Substitutions in a nanobody against 50S ribosomal protein L29

The target was 50S ribosomal protein L29 from Emdodecavirus.

Target sequence: MSDVFAAKQKAIAANYDKSLTLEEKRQAWRNVLMACHTERLEASKLKYGMSYARDVRLGDTEWDAKAQIETITKMIVKQRAAEKAAA

Starting nanobody, numbered sequentially along the chain: QVQLVESGGGLVQAGGSLRLSCAASGRIFRGKDMAWFRQAPGKEREFVAAVSYDGSTNYADSVKGRFTISRDNAKNTVFLQMNSLKPEDTAVYYCAASYGLGDNWDEYAAPYWGQGTQVTVSS

Predicted structure:
Amino acid sequence: MSDVFAAKQKAIAANYDKSLTLEEKRQAWRNVLMACHTERLEASKLKYGMSYARDVRLGDTEWDAKAQIETITKMIVKQRAAEKAAA
Amino acid sequence: QVQLVESGGGLVQAGGSLRLSCAASGRIFRGKDMAWFRQAPGKEREFVAAVSYDGSTNYADSVKGRFTISRDNAKNTVFLQMNSLKPEDTAVYYCAASYGLGDNWDEYAAPYWGQGTQVTVSS
């Protein structure tokens, strides 16, 4: 069962957690996208499908997760470049 | 698709005041931390102030006591009240939004940015 709300709360918490690597934070947002995909798949099995309001909320969540993944990826690239220059 | 729009910049004499506004879509604004950054010519973009979704604030040392950040959640708007302006405050000011990436803001911390508004402080 998909739980998009729980995955998003975990990813937001991961952003604040200084003990996590950037890669771990990015994975938390990727898990949000996976939860959204699972929910869309489960909704496709329903007789009447997914409501318009639910589809919009999923789309917004997917957009946020993609934006977070892109931003964190840029941070990872910068971090790796700095590490290479220091080596 | 998603937009942050700054306004309120301009030319002002040293010692004067300006109030910047940043209008955001509810989609961007809701549940996020909001911040102001600035960039002077030839310098890197620097953090100015942030207000968390719960209302707590954080300021760069160079602006503490002079600048006040606030948010209006009903209007999806964040403000920067700038008092006692100095020529050193001259910069393009940017509004930014993120689900928080800790209490440390840098130029890579936010996925959502506005286009900026110019503030020029003459001596």

All structures and binding outcomes described here were predicted from models of the complex, and none was measured.

The first variant, p.Leu101Asn with p.Tyr112Arg in CDR3, had lower predicted affinity than the starting design. Leu101 had made no steady contact, but Tyr112 had packed against target Trp63 and Ala67 and hydrogen-bonded to target Asp64. The variant could not be placed reliably on the target. Arginine may have been a poor replacement for a ring on this partly nonpolar surface, although the two substitutions were not separated.

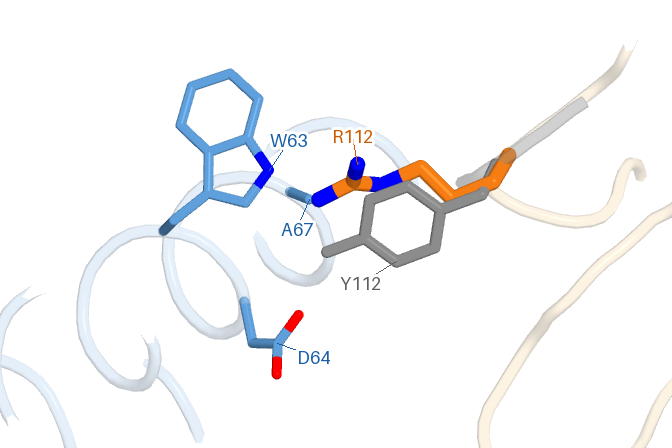
The p.Tyr112Arg substitution, overlaid on the earlier pose near target Trp63, Asp64 and Ala67, with the old side chain gray, the new one orange and target residues blue. Throughout, dashed lines are the polar contacts of just the one model drawn; only those that persist from model to model count as bonds in the text.

Combining p.Lys32Tyr and p.Asp33Met in CDR1 gave a variant that scored far below the starting design. Lys32 had formed a salt bridge with target Asp64, and Asp33 a hydrogen bond with target Tyr16. No dependable model of the complex emerged. Tyrosine lacks the charge of lysine and methionine is a weak hydrogen-bond acceptor, so either loss could have contributed.

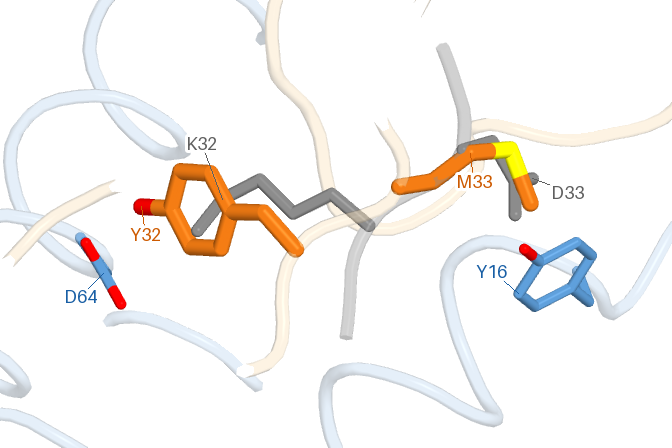
The p.Lys32Tyr and p.Asp33Met substitutions with target Tyr16 and Asp64.

With p.Ala109Pro and p.Ala110Val in CDR3, predicted affinity was higher, and this variant became the running best. Both alanines had only grazed target Thr71. Val110 did the same, whereas Pro109 packed against target Asn15, Thr71 and Ile72. Binder Tyr108 moved from target Lys78 to Tyr16, binder Pro111 gained packing on target Gln68, and binder Asp103 lost its salt bridge with target Lys18. The contacts suggested that proline's compact ring fitted between the target helices, but a contribution from valine could not be excluded.

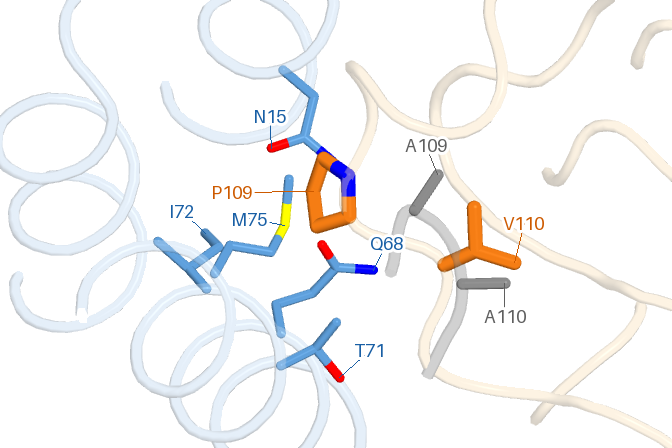
The p.Ala109Pro and p.Ala110Val substitutions with target Asn15, Thr71 and Ile72.

The single CDR3 substitution p.Trp105Gly scored above the running best and was carried forward. Neither tryptophan nor glycine made steady contact with the target, so the contacts did not explain the gain. An effect on the shape or freedom of the loop was one possibility.

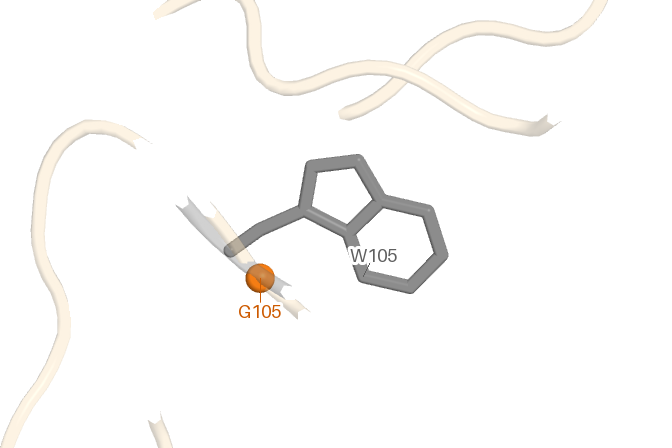
The p.Trp105Gly substitution, with no target residue close enough to be drawn.

Predicted affinity was much lower after p.Pro109Thr. Threonine kept the packing on target Asn15 and made a backbone hydrogen bond to target Gln68, but lost the packing on Thr71 and Ile72. Elsewhere, binder Val2 and Tyr108 gained contact with target Trp63 and Met75, respectively, while binder Glu107 lost a salt bridge with target Lys18. Because this substitution stood alone, it showed that proline was preferred to threonine here, probably for its nonpolar packing and its restraint on the backbone.

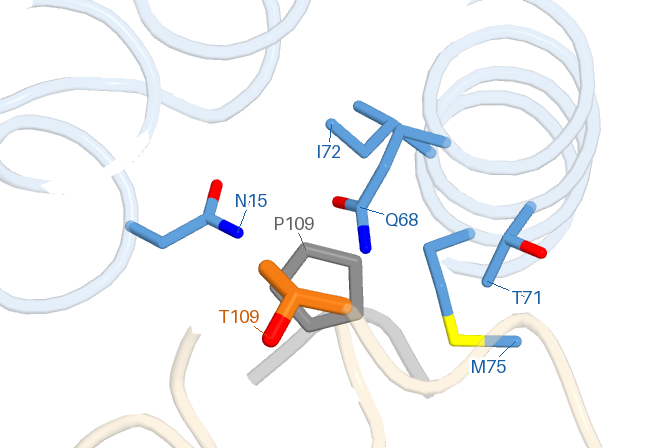
The p.Pro109Thr substitution with target Asn15, Gln68, Thr71 and Ile72.

A variant carrying p.Tyr99Ile and p.Val110Pro in CDR3 scored far below the running best. Tyr99 had packed against target Ile12, Trp29 and Asp64, with a hydrogen bond to Asp64 and a backbone hydrogen bond to Asn15. Val110 had been marginal to the interface. The variant's position on the target was uncertain. Branched isoleucine may have failed to fill the space of a flat ring, or a run of consecutive prolines may have distorted the loop.

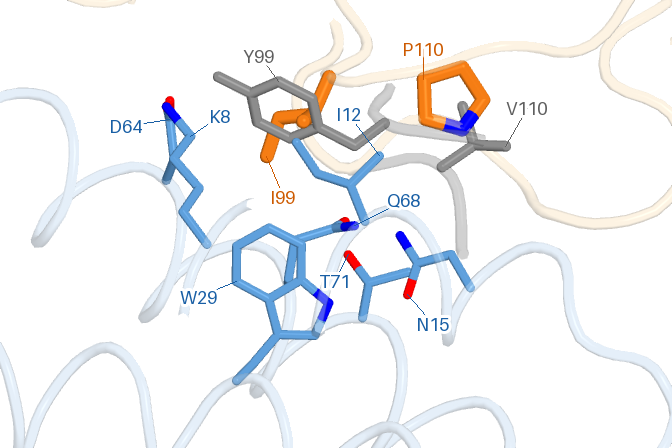
The p.Tyr99Ile and p.Val110Pro substitutions with target Ile12, Asn15, Trp29, Asp64 and Thr71.

The pair p.Lys32Glu and p.Tyr99Arg also gave far lower predicted affinity. Modeling yielded no trustworthy arrangement of the two proteins. Glutamate put a negative charge where binder Lys32 had paired with the negative target Asp64, and arginine put a positive charge where the ring of binder Tyr99 had met target Ile12 and Trp29. Either mismatch could have accounted for the decline.

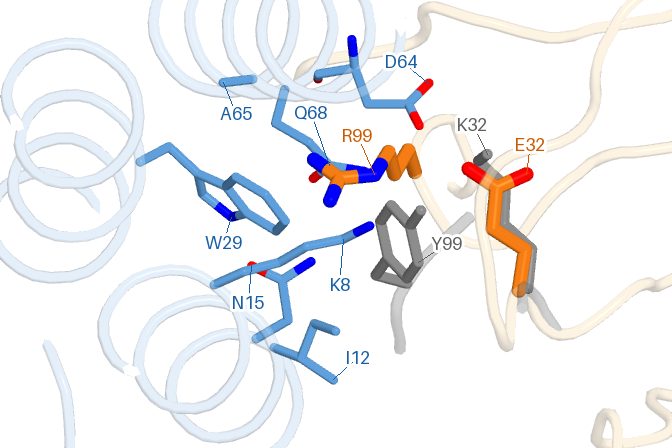
The p.Lys32Glu and p.Tyr99Arg substitutions, overlaid on the earlier pose near target Ile12, Trp29 and Asp64.

Introducing p.Ser52Thr in CDR2 together with p.Tyr99Phe raised predicted affinity, and both substitutions were kept. Binder position 52 had no steady contact before or after. Phe99 gave up the hydrogen bond to target Asp64, but preserved the packing on Ile12, Trp29 and Asp64 and the backbone bond to Asn15, and added packing on target Lys8. The hydroxyl was thus dispensable in this variant, suggesting that the ring mattered more, although the gain could not be assigned to phenylalanine alone.

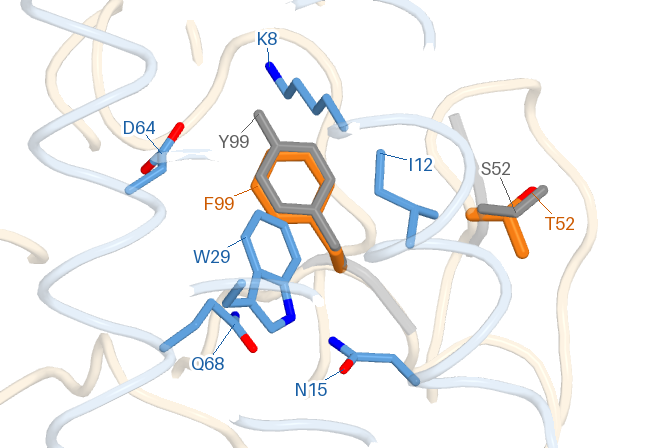
The p.Ser52Thr and p.Tyr99Phe variant with target Lys8, Ile12, Trp29 and Asp64.

On its own, p.Ser98Lys in CDR3 scored far below the running best. Ser98 had hydrogen-bonded to target Gln68. Lysine lost that bond and merely brushed target Tyr16, while binder Tyr108 lost its packing on target Asn15. A short polar side chain appeared to suit this position better than a long, charged one.

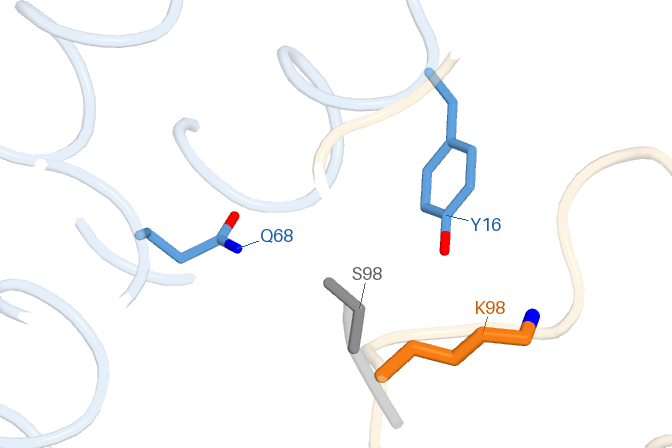
The p.Ser98Lys substitution with target Tyr16 and Gln68.

Predicted affinity was much lower for p.Ser98Asn combined with p.Asp103Ala, both in CDR3. The variant had no well-defined placement on the target. Binder Asp103 had been only in slight contact with target Lys18, whereas Ser98 had supplied the hydrogen bond to target Gln68. Asparagine can also form hydrogen bonds, but may have been too large, in keeping with the lysine result. The loss of charge at position 103 remained another explanation.

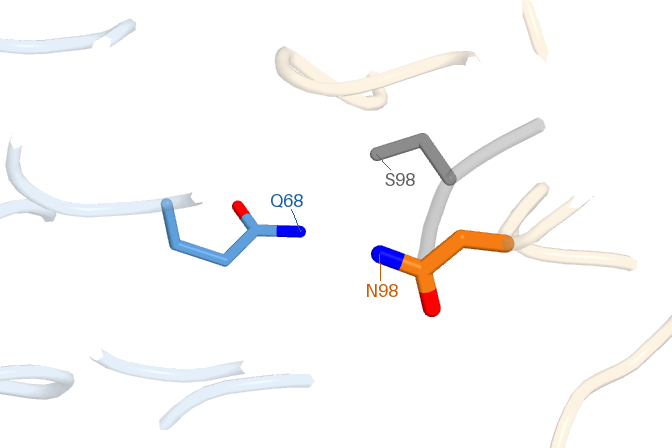
The p.Ser98Asn substitution with target Gln68.

The next variant joined p.Arg30Asn and p.Asp33Gly in CDR1 with p.Gly100Glu and p.Gly102Ala in CDR3, and scored far below the running best. Binder Arg30 had formed a salt bridge with target Asp60, Asp33 had hydrogen-bonded to target Tyr16, and both glycines had lightly touched Tyr16. The complex could not be modeled with confidence. The substitutions removed polar partners and added bulk to a flexible stretch of loop, and their effects could not be told apart.

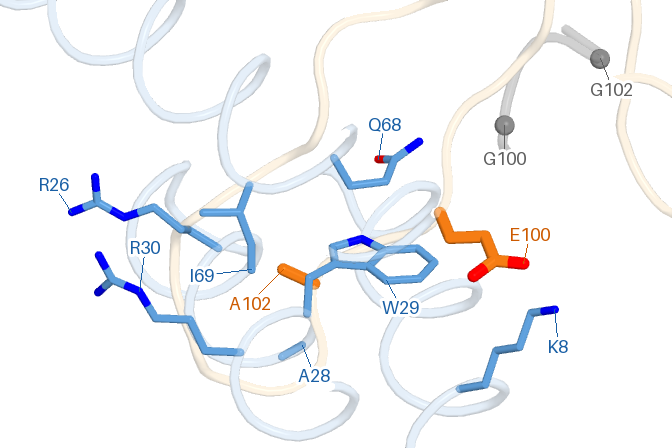
The p.Gly100Glu and p.Gly102Ala substitutions, overlaid on the earlier pose with target Lys8, Trp29, Gln68 and Ile69.

Pairing p.Arg27Lys in CDR1 with p.Pro109Tyr left predicted affinity far lower. Lys27 still packed on target Asp60 and Trp63, but lacked arginine's salt bridge to Asp60. Tyr109 kept contact with target Asn15, reached Leu22, Lys25 and Met75, and made a hydrogen bond to Lys25 and a backbone bond to Gln68. However, it left target Ile72, as threonine had, and binder Tyr108 lost its packing on target Asn15 and Tyr16. The broader reach evidently did not make up for what the two substitutions disturbed.

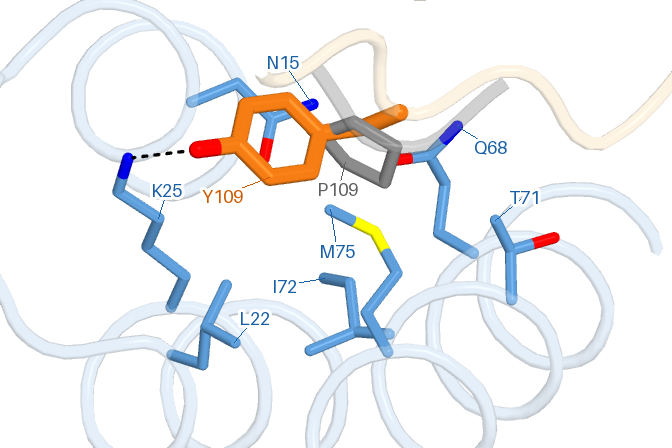
The p.Pro109Tyr substitution with target Asn15, Leu22, Lys25, Ile72 and Met75.

The variant with p.Phe99Tyr and p.Tyr108Phe in CDR3 scored far below the running best. Tyr99 regained the hydrogen bond to target Asp64 and added packing on Asn15, but lost packing on Lys8. Phe108 stayed against target Asn15 while losing Tyr16, and binder Arg30 lost its salt bridge with target Asp60. Since Tyr99 had been present in earlier running bests, the size of the decline was hard to attribute to its hydroxyl alone.

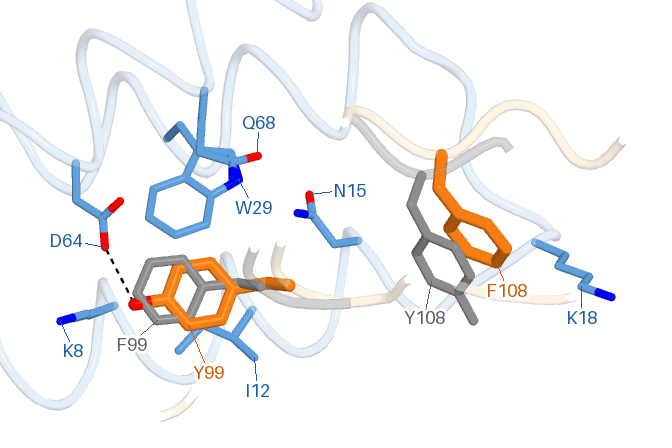
The p.Phe99Tyr and p.Tyr108Phe substitutions with target Lys8, Asn15, Trp29 and Asp64.

Much lower predicted affinity followed p.Arg27Tyr in CDR1 with p.Pro111Ser in CDR3. Tyr27 packed on target Asp60 but lost both the salt bridge and the contact with target Trp63. Ser111 exchanged proline's packing on target Ala67 and Gln68 for a hydrogen bond to Gln68, and binder Val110 gained a backbone bond to target Thr71. These new bonds apparently did not offset the lost charge pairing and packing.

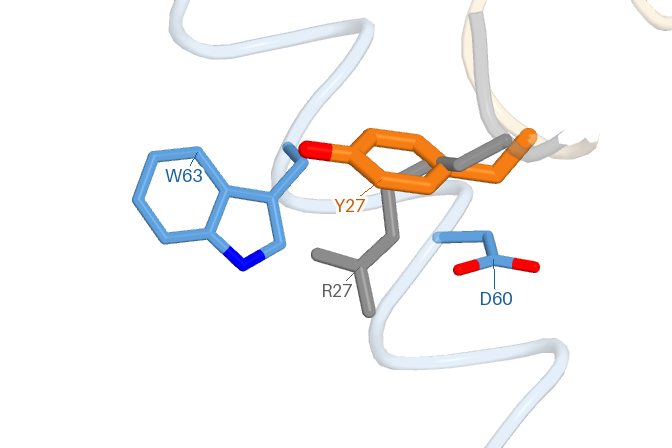
The p.Arg27Tyr substitution with target Asp60 and Trp63.

A variant combining p.Gly31His in CDR1, p.Tyr53Trp in CDR2, and p.Glu107Asn and p.Tyr108Thr in CDR3 scored above the running best and replaced it. Binder positions 31 and 53 made no steady contact in either form. Glu107 had skimmed target Lys18, Lys25 and Met75, whereas Asn107 made a backbone hydrogen bond to Lys25. Thr108 only grazed target Asn15 and Met75, giving up tyrosine's packing on Asn15 and Tyr16. Target Tyr16 instead gained a backbone bond from binder Gly102 and packing from binder Asp103. The smaller residue at 108 may have let the loop settle differently, but no substitution was isolated.

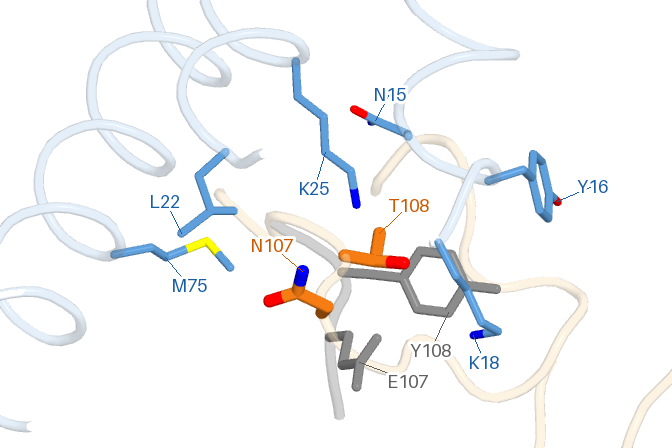
The p.Glu107Asn and p.Tyr108Thr substitutions with target Asn15, Tyr16, Lys25 and Met75.

Predicted affinity was far lower with p.His31Gly, p.Phe99Tyr, p.Asn107Asp and p.Val110Ala together. No reliable binding arrangement was found. Binder His31 had made no steady contact and Val110 only a faint one with target Thr71, while Phe99 had packed among target Lys8, Ile12, Trp29 and Asp64, and Asn107 had bonded to target Lys25 through the backbone. Three of the substitutions restored residues from earlier running bests, so the earlier contacts offered no clear explanation.

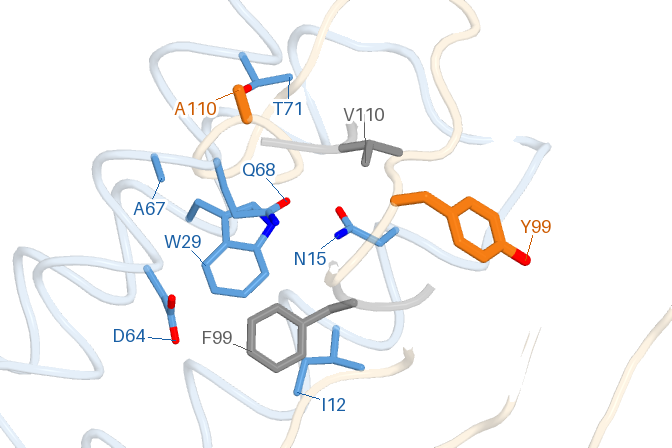
The p.Phe99Tyr and p.Val110Ala substitutions, overlaid on the earlier pose near target Ile12, Trp29, Asp64 and Thr71.

The best design overall carried p.Gly31His, p.Ser52Thr, p.Tyr53Trp, p.Tyr99Phe, p.Trp105Gly, p.Glu107Asn, p.Tyr108Thr, p.Ala109Pro and p.Ala110Val. Its predicted affinity was far higher than that of the starting design, and its interface was modeled with confidence.

Final sequence: QVQLVESGGGLVQAGGSLRLSCAASGRIFRHKDMAWFRQAPGKEREFVAAVTWDGSTNYADSVKGRFTISRDNAKNTVFLQMNSLKPEDTAVYYCAASFGLGDNGDNTPVPYWGQGTQVTVSS

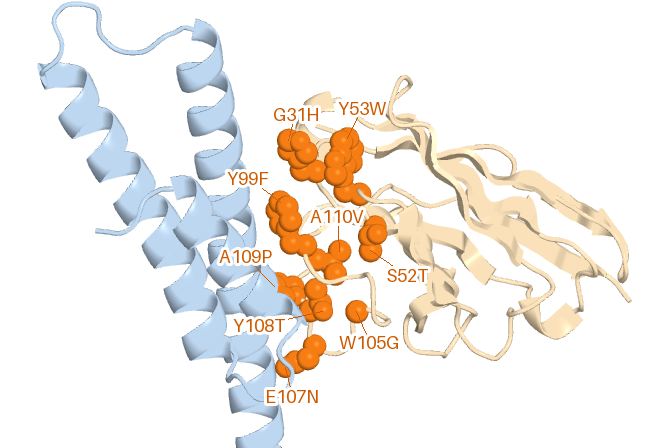
The final complex, with the target pale blue, the binder pale orange and side chains that differ from the start shown as orange spheres.

The predictions favored a binder that set rings against the target's helices. These were phenylalanine at 99 against target Lys8, Ile12, Trp29 and Asp64, proline at 109 against target Asn15, Thr71 and Ile72, proline at 111 against target Ala67 and Gln68, and tyrosine at 112 against target Trp63 and Ala67. Around them, the favored design matched target Asp60 with binder Arg27 and Arg30, target Asp64 with binder Lys32, and target Lys18 with binder Asp103. Binder Ser98 hydrogen-bonded to target Gln68 and binder Asp33 to target Tyr16, while Gly102 and Asn107 made backbone bonds to target Tyr16 and Lys25. Glycine was preferred to tryptophan at binder position 105, despite making no steady contact.

The clearest substitutions to avoid were lysine for Ser98 and threonine for Pro109, each tested alone. Evidence from combined substitutions also argued against removing the aromatic rings at 99 and 112 or disrupting the CDR1 salt bridges. New hydrogen bonds did not rescue the predicted affinity of variants that had lost proline packing.